# An antibody Fv against a Pseudomonas NIPSNAP family protein

The target, a NIPSNAP family protein from Pseudomonas: MITCHVRYAIDPYQLPAFESYSRQWIGVVTRMGGQHHGYFLPAEGANNIAYCLFSFANLAEYERYRKESELDEECIRLVAEATQQRFILSYERTFLRPVLD

The starting Fv, heavy and light variable domains: VH: EVQLQESGAELMKPGASVKISCKATGYNILNRLMEWIKQRPGHSLEWIGEIAPRRGETYYNEKVKGKVTFTADASSNTAYMQLSSLTSEDSAVYYCARSLRVFDYWGQGTTLTVSS VL: DIELTQSPATLSVTPGDSVSLSCRASQSIRNLLHWYQQKSHESPRLLIKYASDYVSGIPSRFSGSGSGTDFTLSINSVETEDFGVYFCQQSFKEPWTFGGGTKLDIK

Structure prediction before any mutation:
Amino acid sequence: MITCHVRYAIDPYQLPAFESYSRQWIGVVTRMGGQHHGYFLPAEGANNIAYCLFSFANLAEYERYRKESELDEECIRLVAEATQQRFILSYERTFLRPVLD
Amino acid sequence: EVQLQESGAELMKPGASVKISCKATGYNILNRLMEWIKQRPGHSLEWIGEIAPRRGETYYNEKVKGKVTFTADASSNTAYMQLSSLTSEDSAVYYCARSLRVFDYWGQGTTLTVSS
Amino acid sequence: DIELTQSPATLSVTPGDSVSLSCRASQSIRNLLHWYQQKSHESPRLLIKYASDYVSGIPSRFSGSGSGTDFTLSINSVETEDFGVYFCQQSFKEPWTFGGGTKLDIK
Repeated sequence: MITCHVRYAIDPYQLPAFESYSRQWIGVVTRMGGQHHGYFLPAEGANNIAYCLFSFANLAEYERYRKESELDEECIRLVAEATQQRFILSYERTFLRPVLD
Repeated sequence: EVQLQESGAELMKPGASVKISCKATGYNILNRLMEWIKQRPGHSLEWIGEIAPRRGETYYNEKVKGKVTFTADASSNTAYMQLSSLTSEDSAVYYCARSLRVFDYWGQGTTLTVSS
Repeated sequence: DIELTQSPATLSVTPGDSVSLSCRASQSIRNLLHWYQQKSHESPRLLIKYASDYVSGIPSRFSGSGSGTDFTLSINSVETEDFGVYFCQQSFKEPWTFGGGTKLDIK
């Protein structure tokens, strides 16, 4: 199993847009064979940093998810909205081996 | 109105090669994956593999590795499957199907008969 | 590979009967299971996607249920046009696999 950790720098004045985006991506990852562990938005402390975590069986399955997301109409619309509204300023992806027991 | 039109039935000798076409209308093949499925008489459906026409990336079931080759031509909106070194076990109906995880439109099938 | 076991292999019914077709996966595939109908001498047709989602143009008498390893296709009040073979297919893990099929026959 491989876990993708994403750290987002977001526009703190557009949190509702980021939250809607996040809820929809949870569904996308799930129907593309991934296990989503959730998005984590600012609560206390820094007001502009969010995280998400999701897993696939291996990197090959993650690669397939990336390929499918380029073709999927919902993914294309979500990316276009984020690009046009600019509520995501930057992000970093890290691939991790999970220890869950 | 999405449609997939496959090439006509083929009668082939063992050891030959054949190329089956799947012409798409009603959508651009660059916007979906194309799957290939085999059905022998009295058997279930068997996934052969897929092509992502946008980049030409191909994925084959390990059971058919070395037997099949997928290609696509964006200008004619057509996907192709070539079968090589034919044997009687390759006699089947071959379907193309459009996909993103779900096979939502299917070709009419191409019957391949390999006779000795 | 993920094996899908369909039961029964053949189901003989009278038009108007309600029936349930079973598909069991060898491991959890969550809801990534799809149902297809293949009538004699035709290509398969998508009936149900993601275990229970309706497909546009499919009669409402078809419905799907289940998750994990056990899945059911239900046909409420079978019509004569419904006779044929029904396949389940998983899209959880490559290679994509199909069940052996259930033949729905007239009694």

The site centred on a mostly helical, highly charged stretch of the target containing R64, K67, E68, E70 and L71, which faced the heavy chain. The light chain reached R64 and a second patch around target R31 to G34. Numbering is sequential along each chain. All structures and binding effects here were computed, and none were measured.

## The heavy-chain loops and the light-chain edge

The first design paired heavy R55→Y with light R30→I. Heavy R55 had formed a salt bridge with target E70, and light R30 had hydrogen-bonded to the backbone of target G33 and G34. Predicted binding was flat against the start. The tyrosine lay against target K67 and hydrogen-bonded to E70, perhaps offsetting the lost contacts, while the isoleucine only grazed the target.

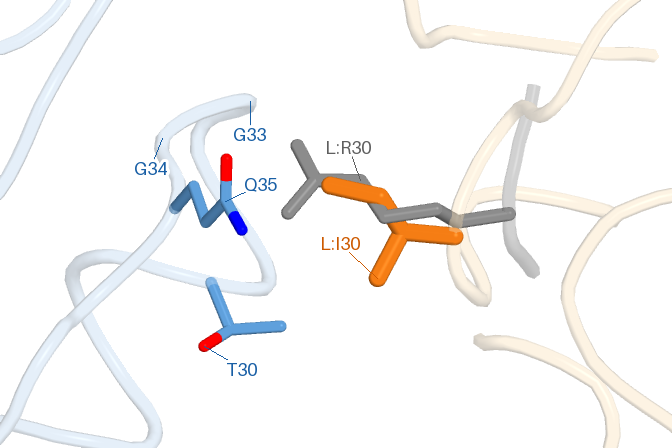
Light R30→I near target T30 and G33 to Q35, with the old side chain gray, the new one orange and the target blue. These views use one predicted model apiece and draw its polar contacts as dashes; the text follows the consensus of the predictions, so the two can differ.

Heavy R32→W and heavy L100→P replaced a salt bridge to target E73 and a leucine resting on target E68, L71 and D72. They made predicted binding far weaker. The complex could not be modelled reliably. Proline may have distorted CDR-H3, but the tryptophan could also have been responsible.

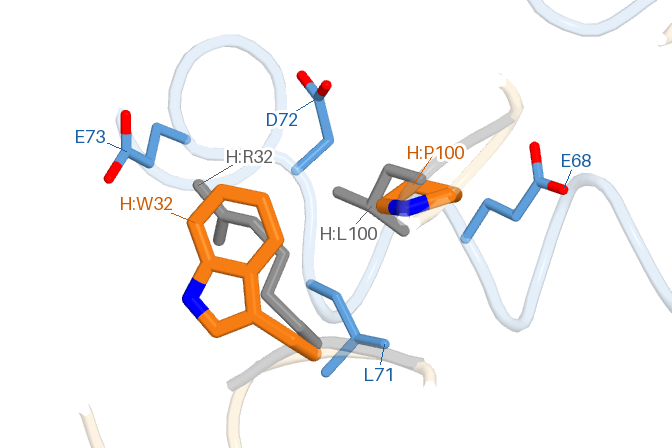
Heavy L100→P and R32→W laid onto the earlier pose, near target E68, L71, D72 and E73.

Heavy L33→F came with heavy R55→D, changing a leucine on target K67 and L71 and the arginine paired with E70. When both were introduced, predicted binding improved, and this became the best design so far. The phenylalanine sat against target R64 and L71, and the aspartate formed a salt bridge with K67. A broader nonpolar surface and a new charge pair were both plausible contributors.

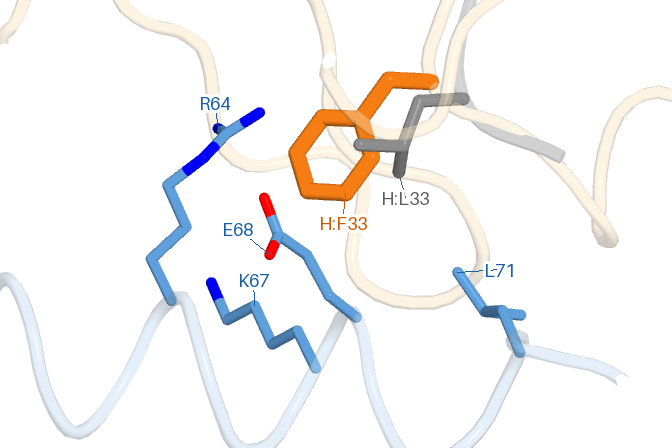
Heavy L33→F among target R64, K67, E68 and L71.

Heavy R32→S and heavy P53→V altered an arginine that now only brushed target L71 and E73, and a proline lying on L71. Expected binding was level with the best design so far. The serine skimmed L71 and the valine made no lasting contact, suggesting that neither original side chain contributed much.

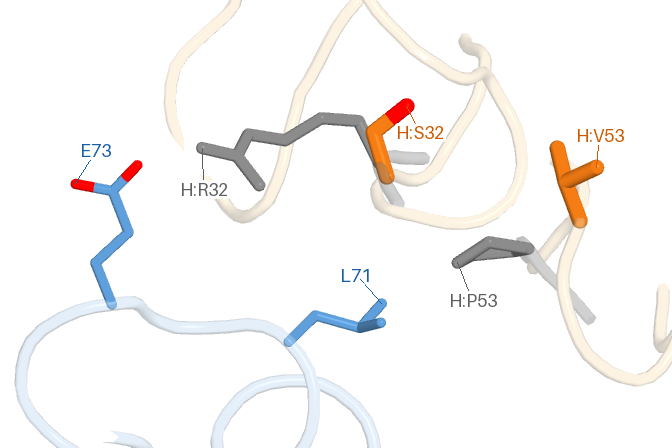
Heavy R32→S and P53→V near target L71 and E73.

Heavy F33→D and light L32→S removed side chains that had leaned on target R64 and L71, and on target R31, respectively. They made modelled binding much weaker. The aspartate found no stable partner, the serine scarcely reached R31, and heavy Y59 lost its hydrogen bond to target K67. Lost nonpolar packing was the likely cause, though either site could have dominated.

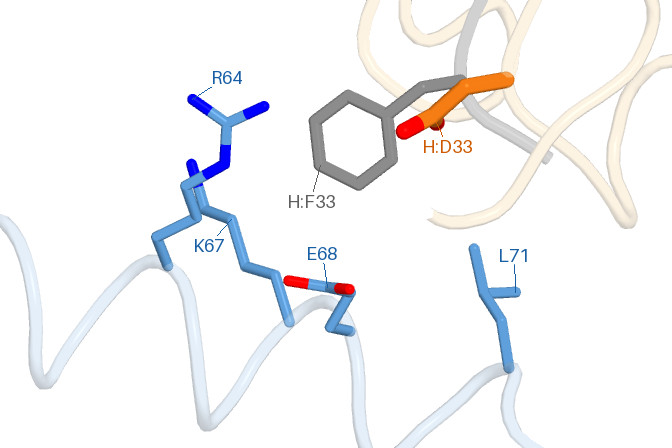
Heavy F33→D with target R64, K67, E68 and L71.

## Around target R31

Light L32→V and light Y50→F changed two residues that rested on target R31. With both in place, predicted binding held steady. Each replacement still lay against R31, so this patch seemed content with nonpolar cover and did not appear to need the tyrosine hydroxyl.

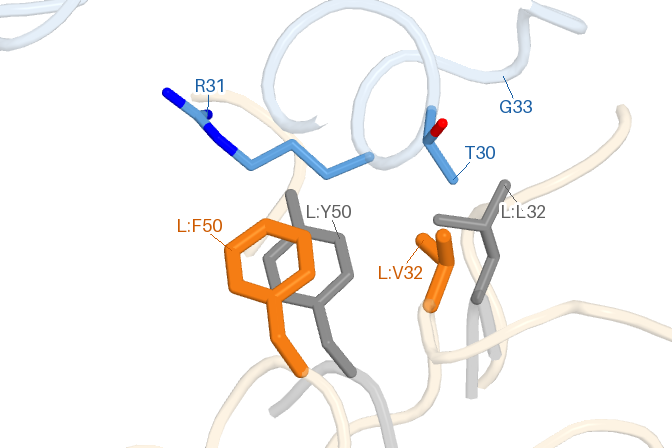
Light L32→V and Y50→F beside target T30, R31 and G33.

## CDR-H2 and the target helix

Heavy E50→N and heavy Y59→I replaced a salt bridge to target R64 and a hydrogen bond to target K67. Computed binding was flat against the best design so far. Both new residues only grazed R64. Fresh contacts may have compensated, including heavy F33 on target K67 and a hydrogen bond from light Y50 to the target R31 backbone.

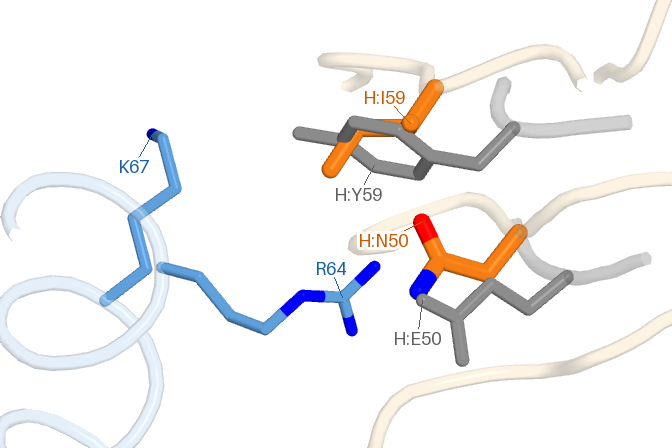
Heavy Y59→I and E50→N near target R64 and K67.

Heavy R54→E reversed the charge of a residue lying on target L71. It made predicted binding weaker. The glutamate kept no consistent contact, and its negative charge was probably unwelcome near target E70.

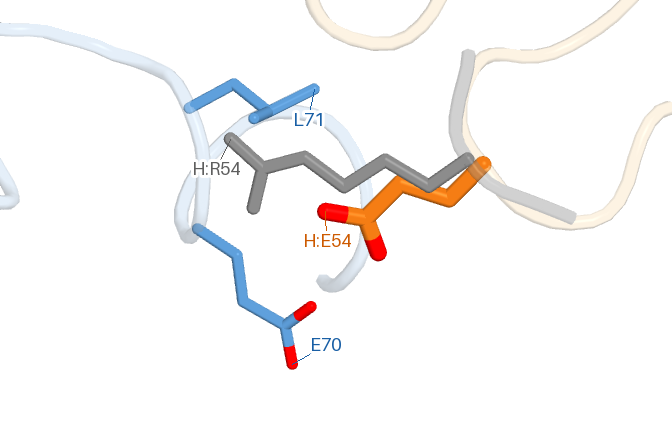
Heavy R54→E near target E70 and L71.

Heavy A52→L enlarged a residue that had no regular contact with the target. With this mutation, expected binding improved, and it was carried forward. The leucine reached target K67, presumably covering the hydrocarbon part of the lysine, which alanine had been too short to do.

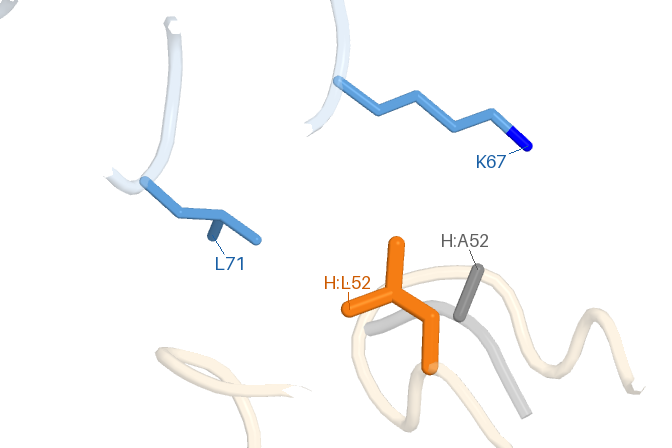
Heavy A52→L beside target K67 and L71.

## Near target R64 and behind the contact surface

Light E94→R replaced a glutamate that had formed a salt bridge with target R64. Predicted binding went up, giving a new best design so far. The arginine lay along target E61 and R64, paired with E61 and hydrogen-bonded to the A60 backbone. Meanwhile, heavy E35 gained a salt bridge to R64, and heavy L100 a backbone hydrogen bond to it. These gains apparently outweighed the cost of bringing two arginines together.

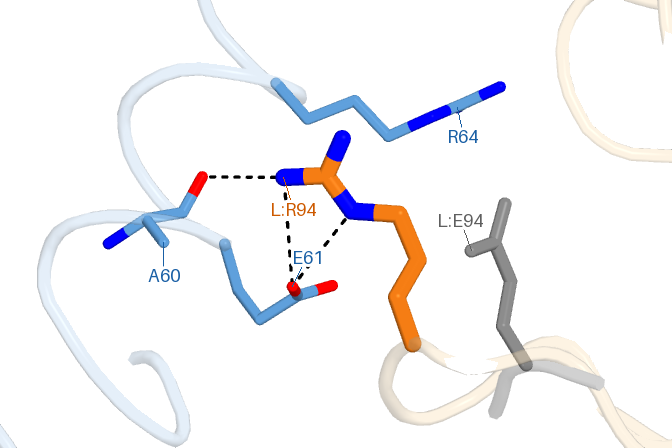
Light E94→R with target A60, E61 and R64.

Heavy N31→S and heavy F103→I changed a residue that just brushed target L71 and one with no sustained target contact. They made modelled binding stronger, and both were kept. Neither gained a contact, although heavy E50 now nestled against target R64. The contacts did not clearly explain the improvement.

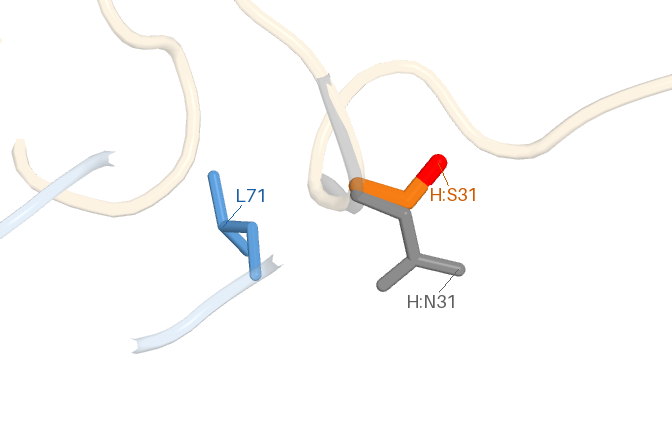
Heavy N31→S near target L71.

## CDR-H3 and the surrounding loops

Heavy L100→Y replaced the leucine that covered target E68 and L71 and hydrogen-bonded to R64 through its backbone. When it was introduced, predicted binding declined. The tyrosine retained those contacts, reached target D72 and added a hydrogen bond to the L71 backbone. The extra contacts left the loss unexplained, though leucine may simply have fitted better.

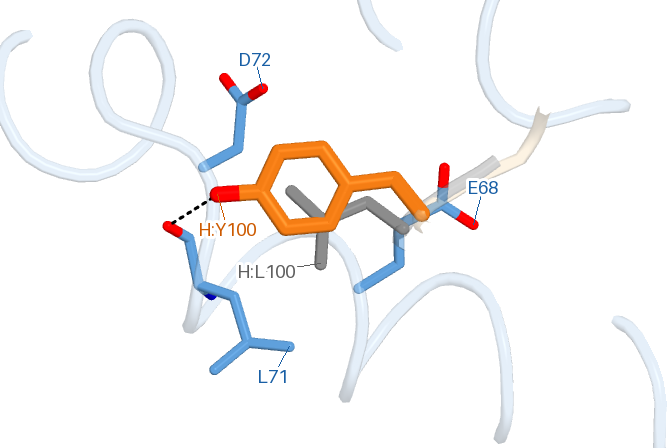
Heavy L100→Y against target E68, L71 and D72.

Heavy S99→R came with light R30→G. The serine had grazed target R64, while the arginine had hydrogen-bonded to the target G33 backbone and rested on Q35. Expected binding fell far below the best design so far. The pose shifted and the glycine lost touch with the target. Heavy R99 paired with target E68 but sat close to R64, which lost its contacts with heavy F33 and E35 and its packing against heavy E50. Crowding and repulsion there were plausible causes, but the glycine could have contributed.

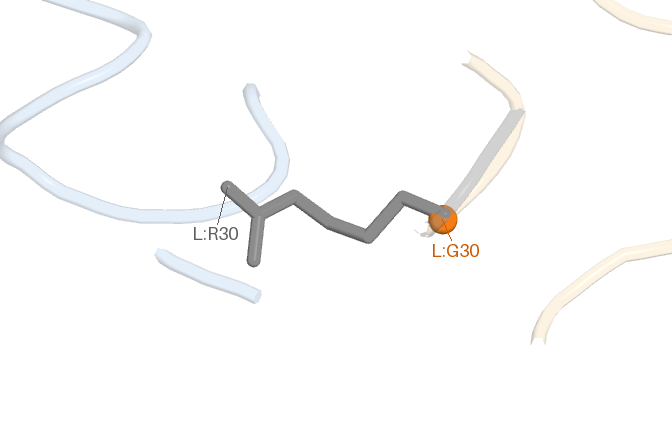
Light R30→G, with the old binder laid onto the new pose and no target residue close enough to draw.

Heavy E57→N neutralised a residue that only skimmed target K67. It made no real difference to predicted binding. The asparagine settled against K67, a contact that seemed to add little.

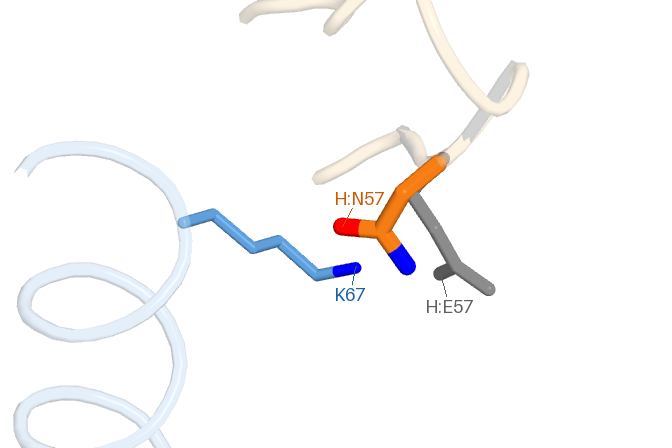
Heavy E57→N beside target K67.

Heavy L52→V and heavy R54→K changed the leucine on target K67 and the arginine on L71, which by now also paired with E70. With both introduced, computed binding held steady. Each shorter side chain only brushed the target. Heavy F33 picked up K67 and L71, and heavy R32 paired with target E73, possibly making up the difference. Unlike the earlier glutamate, lysine also preserved the positive charge at heavy 54.

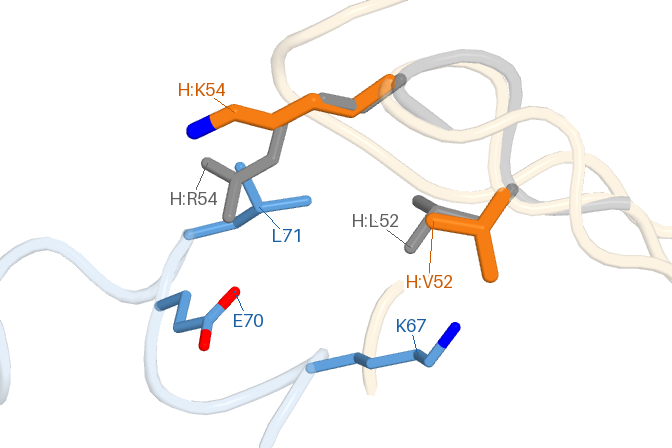
Heavy R54→K and L52→V near target K67, E70 and L71.

Heavy R101→A truncated a residue that lay on target M32 and E68, hydrogen-bonding to the M32 backbone and forming a salt bridge with E68. Predicted binding was down against the best design so far. Alanine hardly reached target R31 and E68. The arginine's link between the two patches was apparently worth its closeness to target R64.

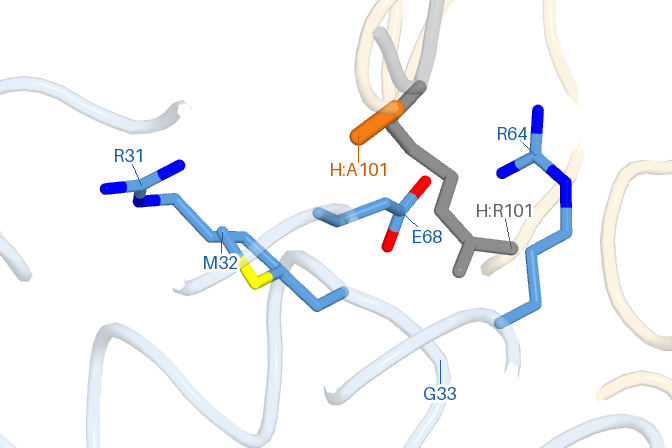
Heavy R101→A with target R31 to G33, R64 and E68.

Heavy S99→G and heavy L100→A trimmed the serine near target R64 and the leucine on E68 and L71. They made modelled binding far weaker. The alanine kept only the backbone hydrogen bond to R64, and the glycine made no lasting contact. Lost packing and a more flexible loop could both have mattered.

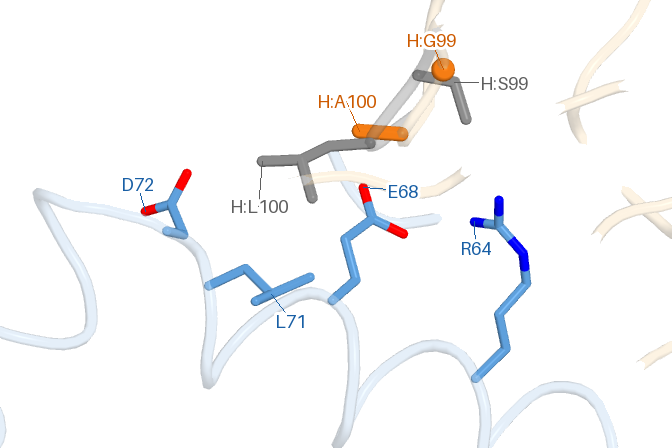
Heavy L100→A and S99→G near target R64, E68, L71 and D72.

## What this target wants

The best design overall carried heavy N31→S, L33→F, A52→L, R55→D and F103→I, plus light E94→R. It had a confidently modelled interface and was predicted to bind far better than the start.

Its sequence: VH: EVQLQESGAELMKPGASVKISCKATGYNILSRFMEWIKQRPGHSLEWIGEILPRDGETYYNEKVKGKVTFTADASSNTAYMQLSSLTSEDSAVYYCARSLRVIDYWGQGTTLTVSS VL: DIELTQSPATLSVTPGDSVSLSCRASQSIRNLLHWYQQKSHESPRLLIKYASDYVSGIPSRFSGSGSGTDFTLSINSVETEDFGVYFCQQSFKRPWTFGGGTKLDIK

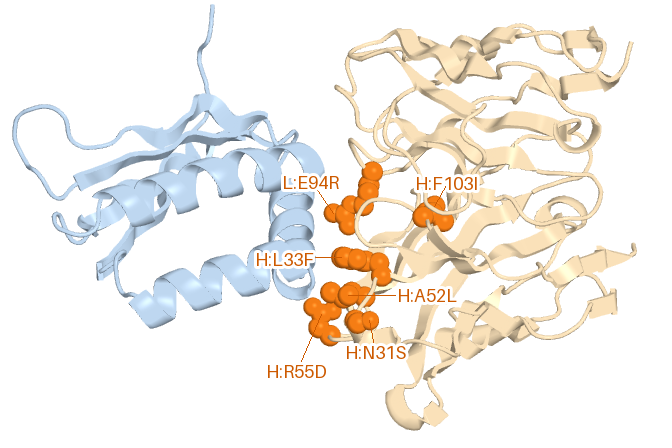
The final complex, with the target pale blue, the binder pale orange and side chains that differ from the start as orange spheres.

The predictions favored nonpolar cover over the target's long charged side chains, with complementary charges alongside. Target R64 was the hub, met by heavy F33, E35 and E50 and light W96. Target K67 suited leucine at heavy 52, with aspartate nearby at heavy 55. The acidic residues favored positive partners: light R94 for target E61, heavy R101 for E68, and arginine or lysine at heavy 54 near E70. Leucine was the best residue tried at heavy 100, over target E68 and L71, while the R31 patch accepted varied nonpolar side chains at light 32 and 50.

The predictions argued against glutamate at heavy 54, tyrosine at heavy 100 and alanine at heavy 101. Less certainly, because these came in paired mutations, they also disfavored small polar residues at heavy 33 and light 32, arginine or glycine at heavy 99, proline or alanine at heavy 100, tryptophan at heavy 32 and glycine at light 30.